# Mutating a nanobody against an archaeal uL30-like protein

The target was the large ribosomal subunit protein uL30-like ferredoxin-like fold domain-containing protein from the DPANN group.

Target sequence: MEKVAVVLIRSRIGTDIRIKDALDRLSLRKKMVCSVFDKSPSLMGMLERVKDYATYGEISDETFKLLSEKRKDRKAGSGSKSSVFFLAPPKGGFERKGIKVPFSNGGVLGYRKEKMNDLILKMI

Starting nanobody, numbered sequentially along the chain: QVQLQESGGGLVQAGGSLRLSCTTSGFTSDYYLLSWFRQAPGEEREFVGAILSGGTIRYYADSVKGRFTISRDNAKNTFYLQMNSLKTEDTAVYYCAAKEISYSGRRDPSVYRYWGQGTQVTVSS

Predicted structure:
Amino acid sequence: MEKVAVVLIRSRIGTDIRIKDALDRLSLRKKMVCSVFDKSPSLMGMLERVKDYATYGEISDETFKLLSEKRKDRKAGSGSKSSVFFLAPPKGGFERKGIKVPFSNGGVLGYRKEKMNDLILKMI
Amino acid sequence: QVQLQESGGGLVQAGGSLRLSCTTSGFTSDYYLLSWFRQAPGEEREFVGAILSGGTIRYYADSVKGRFTISRDNAKNTFYLQMNSLKTEDTAVYYCAAKEISYSGRRDPSVYRYWGQGTQVTVSS
């Protein structure tokens, strides 16, 4: 099953209630928290709704296993289908244009497809 | 430039043991999947096993599980294939290979970017 990782990048303080609710459903309570889900159309739609606050993309089985080895899954043993990890800031920093600019324009936010693997590997 | 070099091949009797080494250099990433493949004459390259370079996770083909062990010495930039209880069907050229872990398909030779030149293992009855 293909997996998607999402990392909260921007503060959720001052966001409207609908954004906060979506982030809560994604278990993204504070910056640098990473949630991992099985890919689904409904998940991708929810991630689109929060794309101005988070970055996300597909990760390989090897990336997920390494992530799980290096970081504690905060939902382990809960019966949840998702996993949650507390990550460090990325080695070498984020993309040059910063945390308020989409990945497609040289920034951090939104969908980065398989490049999500590279980001996760810098944060573990 | 990434380079891989196998050593340790040779002739061994069935039931015997042999350890292959793969020396690595030139990696610019902290994480790679480091793998062994083998190829018997007239056959395609077959996945044998792998180790995730940044961790402790290992993978093995069913045909070698319990008999072969992969290990690594990061100080020497070398990973190993310990082959025990060898059978004549283990006779092949053995290759070490590496891929970025961003790509799926650990058992598929076509996704591996870097290869060694191979070392012959011959198991006599």
């Amino acid at each position: 099953m293909e997996k998607v990782a999402v990392v909260l990048i921007r503060s959720r303080i001052g966001t409207d209630i609908r954004i906060k609710d979506a982030l809560d459903r994604l278990s993204l309570r504070k910056k640098m928290v990473c949630s991992v889900f099985d890919k689904s159309p409904s998940l991708m739609g929810m991630l689109e709704r929060v794309k101005d606050y988070a970055t996300y993309g597909e990760i390989s089985d090897e990336t997920f296993k390494l992530l799980s080895e290096k970081r504690k899954d905060r939902k382990a043993g809960s019966g949840s289908k998702s996993s949650v990890f507390f990550l460090a800031p990325p080695k070498g920093g984020f993309e040059r244009k910063g945390i308020k600019v989409p990945f497609s324009n040289g920034g951090v936010l939104g969908y980065r497809k398989e490049k999500m693997n590279d980001l996760i590997l810098k944060m573990i | 430039q990434v380079q891989l070099q196998e050593s340790g091949g040779g002739l061994v009797q069935a039931g015997g043991s042999l350890r292959l080494s793969c020396t690595t250099s030139g990696f610019t990433s902290d994480y790679y999947l480091l793998s062994w493949f083998r190829q018997a004459p007239g056959e395609e390259r077959e996945f044998v096993g792998a180790i995730l370079s940044g961790g402790t996770i290992r993978y093995y083909a069913d045909s070698v599980k319990g008999r072969f062990t992969i290990s690594r010495d990061n100080a020497k930039n070398t990973f190993y294939l310990q082959m025990n209880s060898l059978k004549t069907e283990d006779t092949a050229v053995y290759y070490c290979a590496a891929k970025e872990i961003s790509y799926s398909g650990r058992r598929d030779p076509s996704v591996y970017r870097y290869w060694g030149q191979g070392t012959q293992v011959t198991v006599s009855s």

All structures and outcomes described here were predicted by computation, not measured.

## Design 1: Leu52→Thr/Ile57→Leu

The CDR2 pair Leu52→Thr/Ile57→Leu was predicted to destabilize the complex severely. In the starting nanobody, Leu52 rested against the target's Leu66, and Ile57 against its Lys65; the mutant could not be placed reliably. Shorter, polar threonine and differently branched leucine may have spoiled this fit, though their effects could not be separated. The starting sequence remained the incumbent.

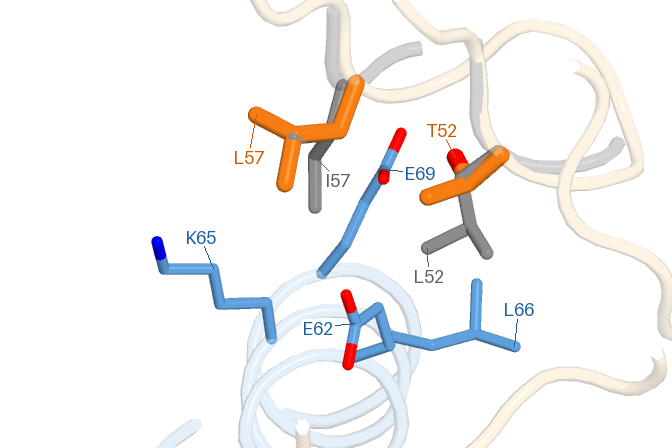
Leu52→Thr/Ile57→Leu overlaid on the incumbent's pose, with old side chains gray, new ones orange, and target Glu62, Lys65, Leu66 and Glu69 blue. The close-ups each come from a single predicted structure, whose polar contacts are dashed; the description keeps to bonds found in a majority of the models.

## Design 2: Glu100→Asp

Glu100→Asp in CDR3 was predicted to be harmless, but brought no gain and was not kept. Neither side chain touched the target consistently, which probably explains why shortening it while retaining the charge mattered little.

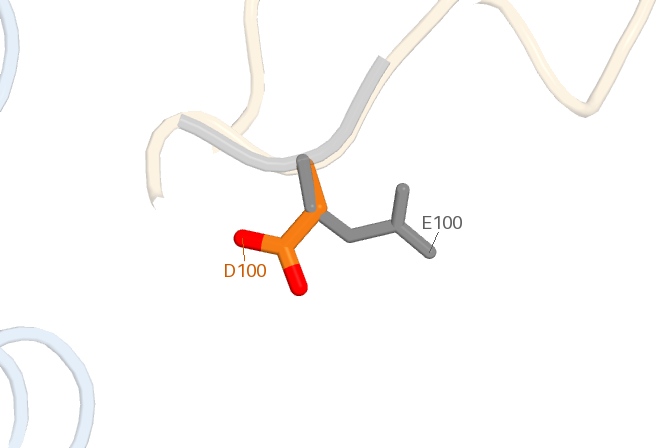
Glu100→Asp, with no target residue near enough to be drawn.

## Design 3: Tyr31→Asn/Ile57→Thr/Asp108→Asn

Tyr31→Asn/Ile57→Thr/Asp108→Asn greatly underperformed the incumbent in silico and was discarded. Tyr31 in CDR1 had covered the target's hydrophobic Leu66, Leu121 and Ile124, and Ile57 had leaned on target Lys65, while Asp108 in CDR3 had no regular partner across the interface. With no dependable model of the mutant complex, the loss could not be assigned to any one mutation.

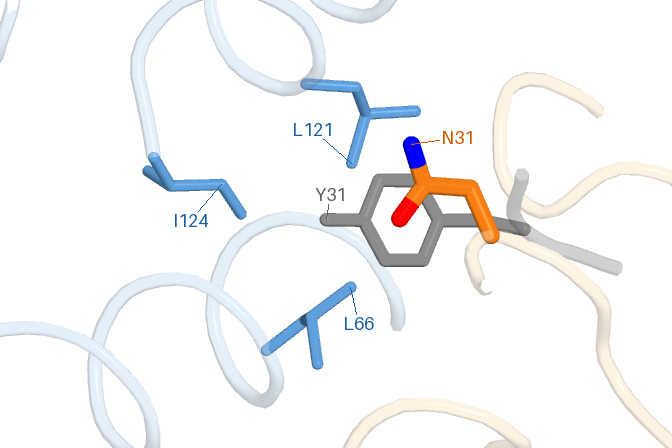
Tyr31→Asn beside target Leu66, Leu121 and Ile124.

## Design 4: Ile101→Gln

Ile101→Gln was expected to reduce affinity sharply. This CDR3 isoleucine had nestled against the target's Glu62 and Leu121 and made a backbone hydrogen bond to its Ser60. The mutant found no convincing binding mode, perhaps because a flexible, polar amide is a poor substitute for hydrocarbon beside a leucine. Isoleucine stayed.

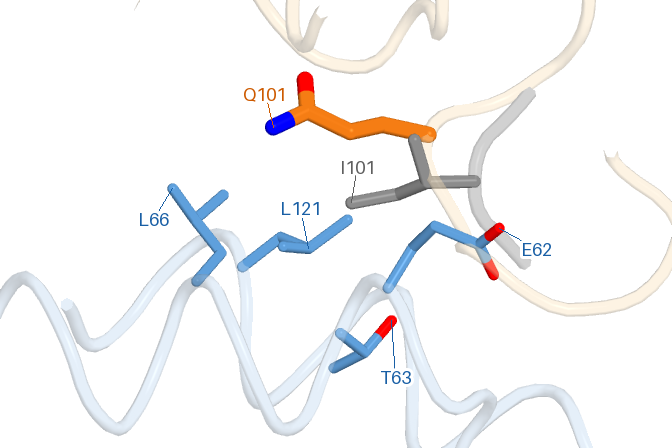
Ile101→Gln overlaid on the incumbent's pose, among target Glu62, Thr63, Leu66 and Leu121.

## Design 5: Asp30→Gly/Ser102→Thr

In silico, Asp30→Gly/Ser102→Thr roughly matched the incumbent. Glycine removed a CDR1 salt bridge to target Lys91. In CDR3, threonine preserved the contact with target Asn117 but lost serine's hydrogen bond to target Asp118, while the nanobody's Tyr59 came to rest on target Glu62. Either the lost polar bonds contributed little or the new packing offset them. Neither mutation was adopted.

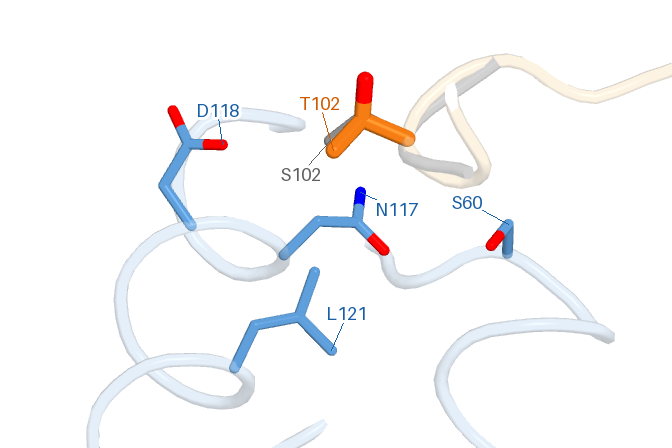
Ser102→Thr near target Ser60, Asn117, Asp118 and Leu121.

## Design 6: Ile101→His

Ile101→His was predicted to be very harmful and was rejected. Where isoleucine had engaged the target's Ser60, Glu62 and Leu121, histidine left the nanobody's placement uncertain. A flat, polar ring thus fared as glutamine had, suggesting that the site prefers an aliphatic side chain.

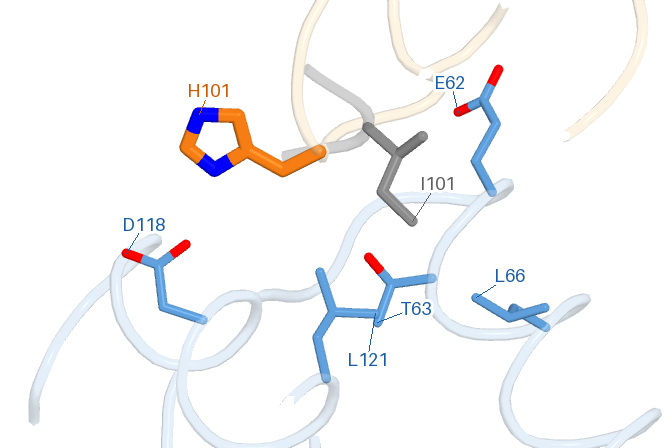
Ile101→His superimposed on the incumbent's pose, with target Glu62, Thr63, Leu66, Asp118 and Leu121.

## Design 7: Arg106→Val

With Arg106→Val, a large reduction in affinity was expected. Arg106 in CDR3 had formed salt bridges to the target's adjacent Asp61 and Glu62, and no reliable complex emerged without it. Short, uncharged valine presumably could neither reach nor neutralize this acidic patch. Arginine was retained.

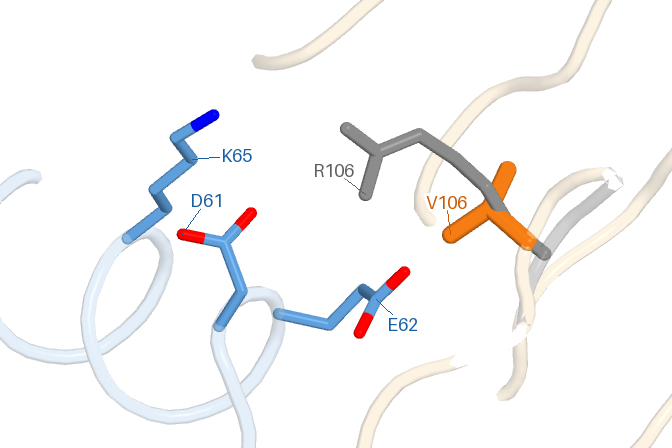
Arg106→Val overlaid on the incumbent's pose, facing target Asp61, Glu62 and Lys65.

## Design 8: Gly54→Tyr/Gly55→Glu

Gly54→Tyr/Gly55→Glu was predicted to destabilize the complex greatly, so the incumbent stood. In CDR2, Gly54 had made a backbone hydrogen bond to target Lys70, and Gly55 had only grazed target Leu66 and Glu69. The mutant had no well-defined bound position. Larger side chains may have distorted the turn, or the new glutamate may have been repelled by target Glu69.

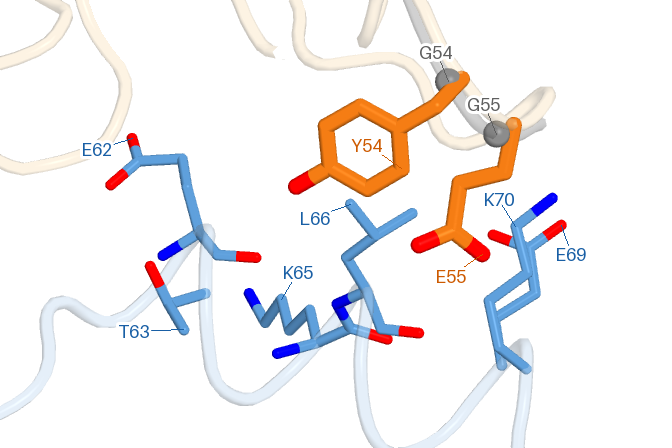
Gly54→Tyr/Gly55→Glu laid over the incumbent's pose, near target residues including Leu66, Glu69 and Lys70.

## Design 9: Thr56→Tyr/Arg106→Lys

Thr56→Tyr/Arg106→Lys underperformed in silico and was set aside. Thr56 in CDR2 had hydrogen-bonded to target Glu69 through backbone and side chain, and Arg106 had paired with target Asp61 and Glu62. The new contacts were too uncertain to read. Tyrosine moves the hydroxyl far outward, and lysine keeps the charge without arginine's broad hydrogen-bonding head, so either could have been responsible.

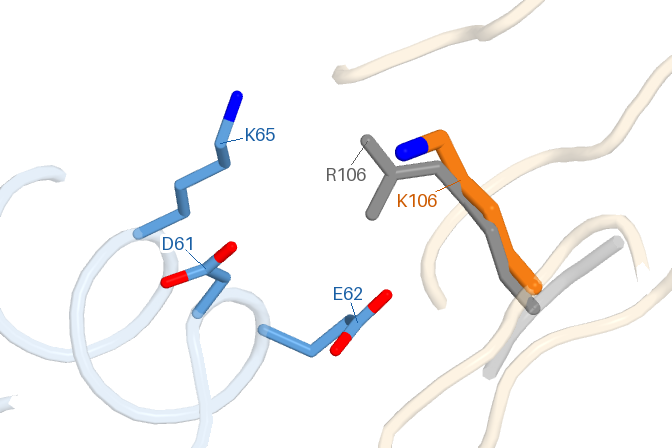
Arg106→Lys beside target Asp61, Glu62 and Lys65.

## Design 10: Ser29→Asp/Ile57→Thr/Glu100→Ser

Ser29→Asp/Ile57→Thr/Glu100→Ser was expected to enhance affinity, and this design became the incumbent. Thr57 still lay against target Lys65, as isoleucine had, but added backbone and side-chain hydrogen bonds to target Glu69. Elsewhere in the nanobody, Tyr59 settled against target Glu62, and Ser102 gained a backbone hydrogen bond to target Asn117.

Nanobody positions 29 and 100 had no lasting target contact before or after. Threonine, which combines isoleucine's β-branching with a hydroxyl suited to a carboxylate, was therefore the likeliest contributor, although it was not tested alone.

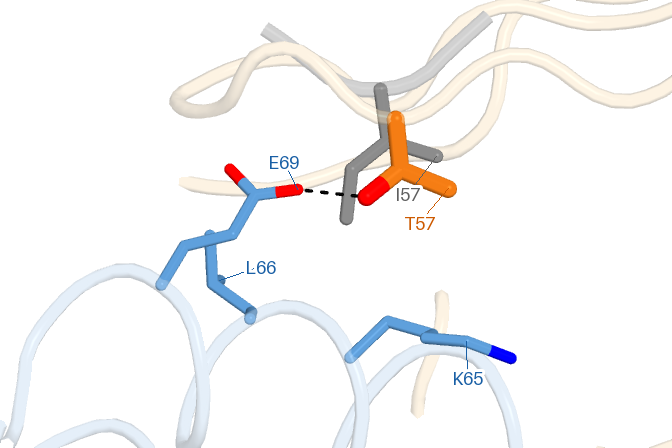
Ile57→Thr next to target Lys65, Leu66 and Glu69.

## Design 11: Tyr31→Asn

Made alone, Tyr31→Asn outperformed the new incumbent in silico and was carried forward. Tyrosine had spanned target Leu66, Leu121 and Ile124, whereas asparagine touched only Leu121. However, the nanobody's Leu52 now reached target Lys65, and its Lys99 formed a salt bridge with target Glu62. The smaller residue may have let the loops seat differently.

Both Asn31 and Thr57 had appeared in design 3. That casts suspicion on the remaining mutation there, Asp108→Asn, although the backgrounds also differed at positions 29 and 100.

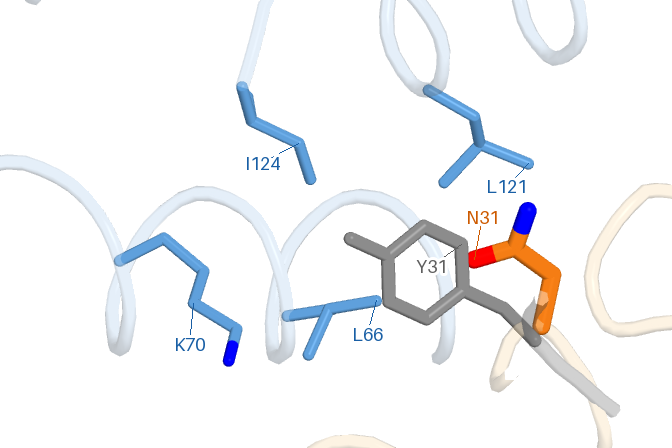
Tyr31→Asn with target Leu66, Lys70, Leu121 and Ile124.

## Design 12: Gly54→Ile/Ser102→Ala

Gly54→Ile/Ser102→Ala was predicted to be harmful and was dropped. Ile54 lay against target Leu66, Glu69 and Lys70 but lacked glycine's backbone hydrogen bond to Lys70. Ala102 merely brushed target Asn117, Asp118 and Leu121, giving up serine's hydrogen bonds to Asn117 and Asp118.

The nanobody's Asp30 and Asn31 gained contact with target Lys70 and Leu66, respectively, but its Leu52 left target Leu66 and its Thr56 stopped bonding to target Glu69. The added packing apparently did not repay these losses.

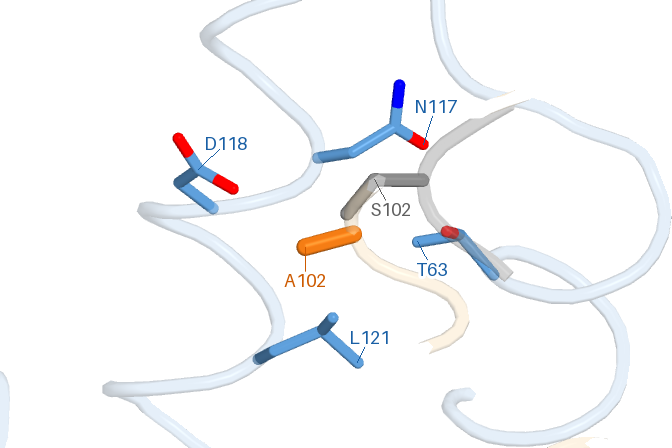
Ser102→Ala near target Thr63, Asn117, Asp118 and Leu121.

## Design 13: Leu52→Tyr

For Leu52→Tyr, the prediction was a strongly destabilized complex. Leu52 had fitted against Glu62, Lys65 and Leu66 on a target helix, and the mutant yielded no trustworthy arrangement. The aromatic ring was probably too bulky. Together with the threonine in design 1, this hinted at a site matched to leucine's size and hydrophobicity, and leucine was kept.

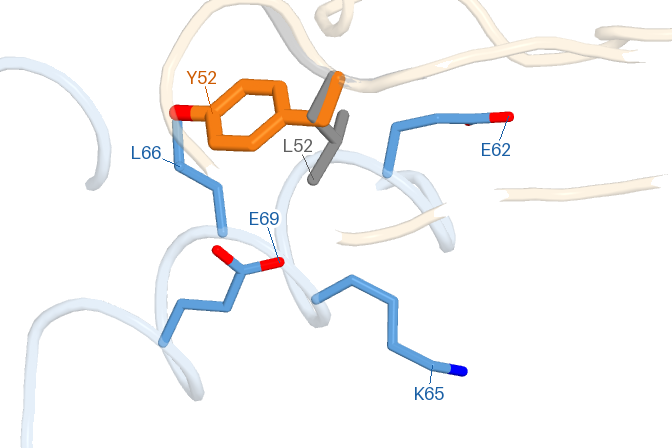
Leu52→Tyr superimposed on the incumbent's pose, against target Glu62, Lys65, Leu66 and Glu69.

## Design 14: Thr57→Met

Thr57→Met underperformed by a wide margin in silico, leaving the incumbent unchanged. Methionine only skimmed target Glu69, losing threonine's hydrogen bonds to it and the packing against target Lys65. The salt bridge from nanobody Lys99 to target Glu62 also disappeared. This single mutation supported the idea that compact, hydroxyl-bearing threonine mattered in design 10.

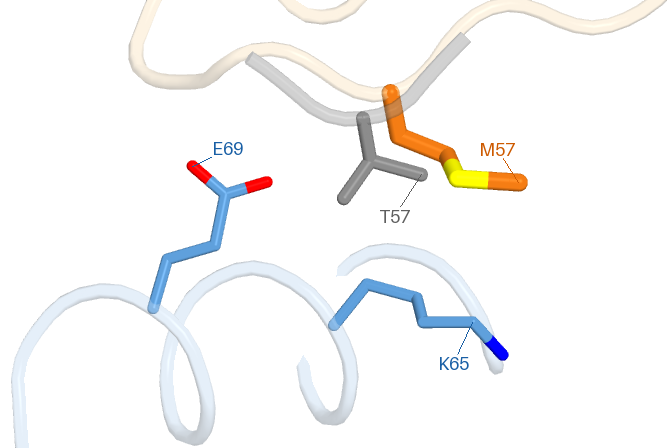
Thr57→Met beside target Lys65 and Glu69.

## Design 15: Arg58→Thr/Ser102→Ile

Arg58→Thr/Ser102→Ile was predicted to be helpful, and both mutations entered the incumbent. Position 58 in CDR2 made no persistent target contact in either form. Ile102 kept the packing and backbone hydrogen bond with target Asn117 but lost serine's bond to target Asp118. The contacts alone did not explain the gain, though as in design 5, that bond appeared dispensable.

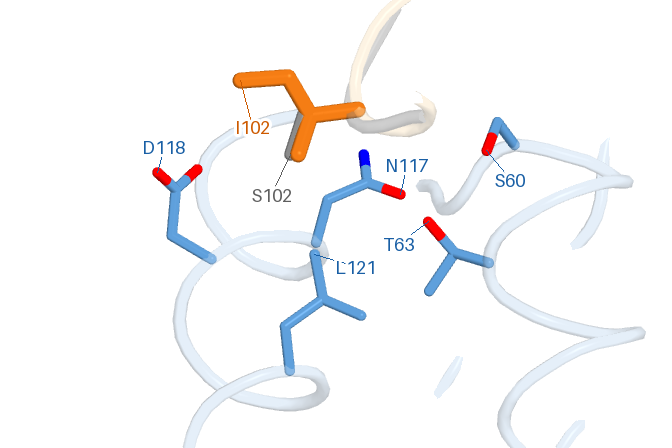
Ser102→Ile among target Ser60, Thr63, Asn117, Asp118 and Leu121.

## Design 16: Leu33→Glu

Leu33→Glu was expected to reduce affinity drastically and was not adopted. Leu33 in CDR1 had sat against target Glu62, and the mutant could not be positioned with any certainty. Replacing a closely fitted hydrocarbon with a carboxylate probably cost packing and brought like charges together.

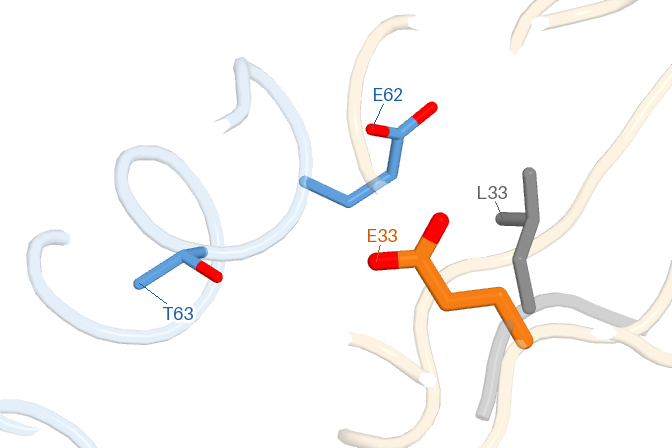
Leu33→Glu overlaid on the incumbent's pose, near target Glu62 and Thr63.

## Design 17: Leu33→Ile

Leu33→Ile was predicted to be highly harmful, so leucine remained. Isoleucine still touched target Glu62, but that glutamate lost its packing with nanobody Tyr59 and its salt bridge with nanobody Lys99. Because the two side chains are isomers, shape was the likely cause: branching nearer the backbone may have disturbed the cluster around the glutamate.

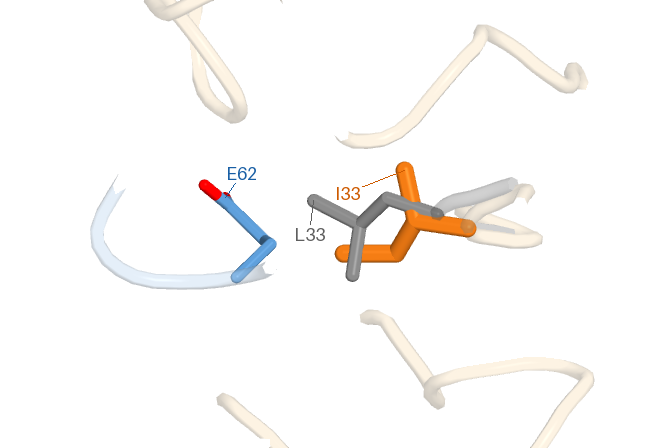
Leu33→Ile beside target Glu62.

## The final nanobody and what the target favors

Design 15 was the best overall and far outperformed the starting nanobody in silico, with a confidently predicted interface. It carried Ser29→Asp/Tyr31→Asn/Ile57→Thr/Arg58→Thr/Glu100→Ser/Ser102→Ile.

Final sequence: QVQLQESGGGLVQAGGSLRLSCTTSGFTDDNYLLSWFRQAPGEEREFVGAILSGGTTTYYADSVKGRFTISRDNAKNTFYLQMNSLKTEDTAVYYCAAKSIIYSGRRDPSVYRYWGQGTQVTVSS

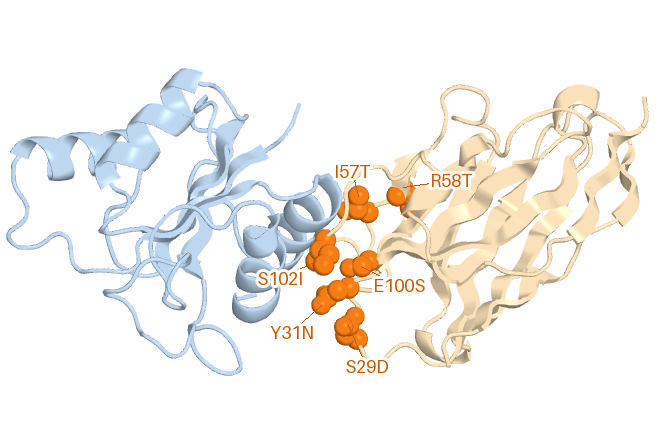
The final complex, with the target pale blue, the nanobody pale orange and side chains that differ from the start shown as orange spheres.

The predictions favored a binder fitted closely to the target's helical stretch from Asp61 to Lys70. At its acidic start, they favored positive charge: nanobody Arg106 paired with target Asp61 and Glu62, and nanobody Lys99 with Glu62, while the nanobody's Tyr59 hydrogen-bonded to the aspartate and lay against the glutamate. Aliphatic side chains supplied the central packing, with leucine at binder positions 33 and 52 and isoleucine at 101, which also reached target Leu121.

Farther along the helix, small residues were preferred: nanobody Thr56 and Thr57 hydrogen-bonded to target Glu69, and nanobody Gly54 to target Lys70. Beside target Leu121, asparagine was favored over tyrosine at binder position 31, while position 102 accommodated serine, threonine or isoleucine against target Asn117.

The predictions argued against polar replacements for the binder's Ile101, loss of its Arg106, an aromatic ring at 52, methionine at 57, and an acid or altered branching at 33. Bulky residues at binder positions 54 to 56 were also disfavored, although that evidence came only from combined mutations.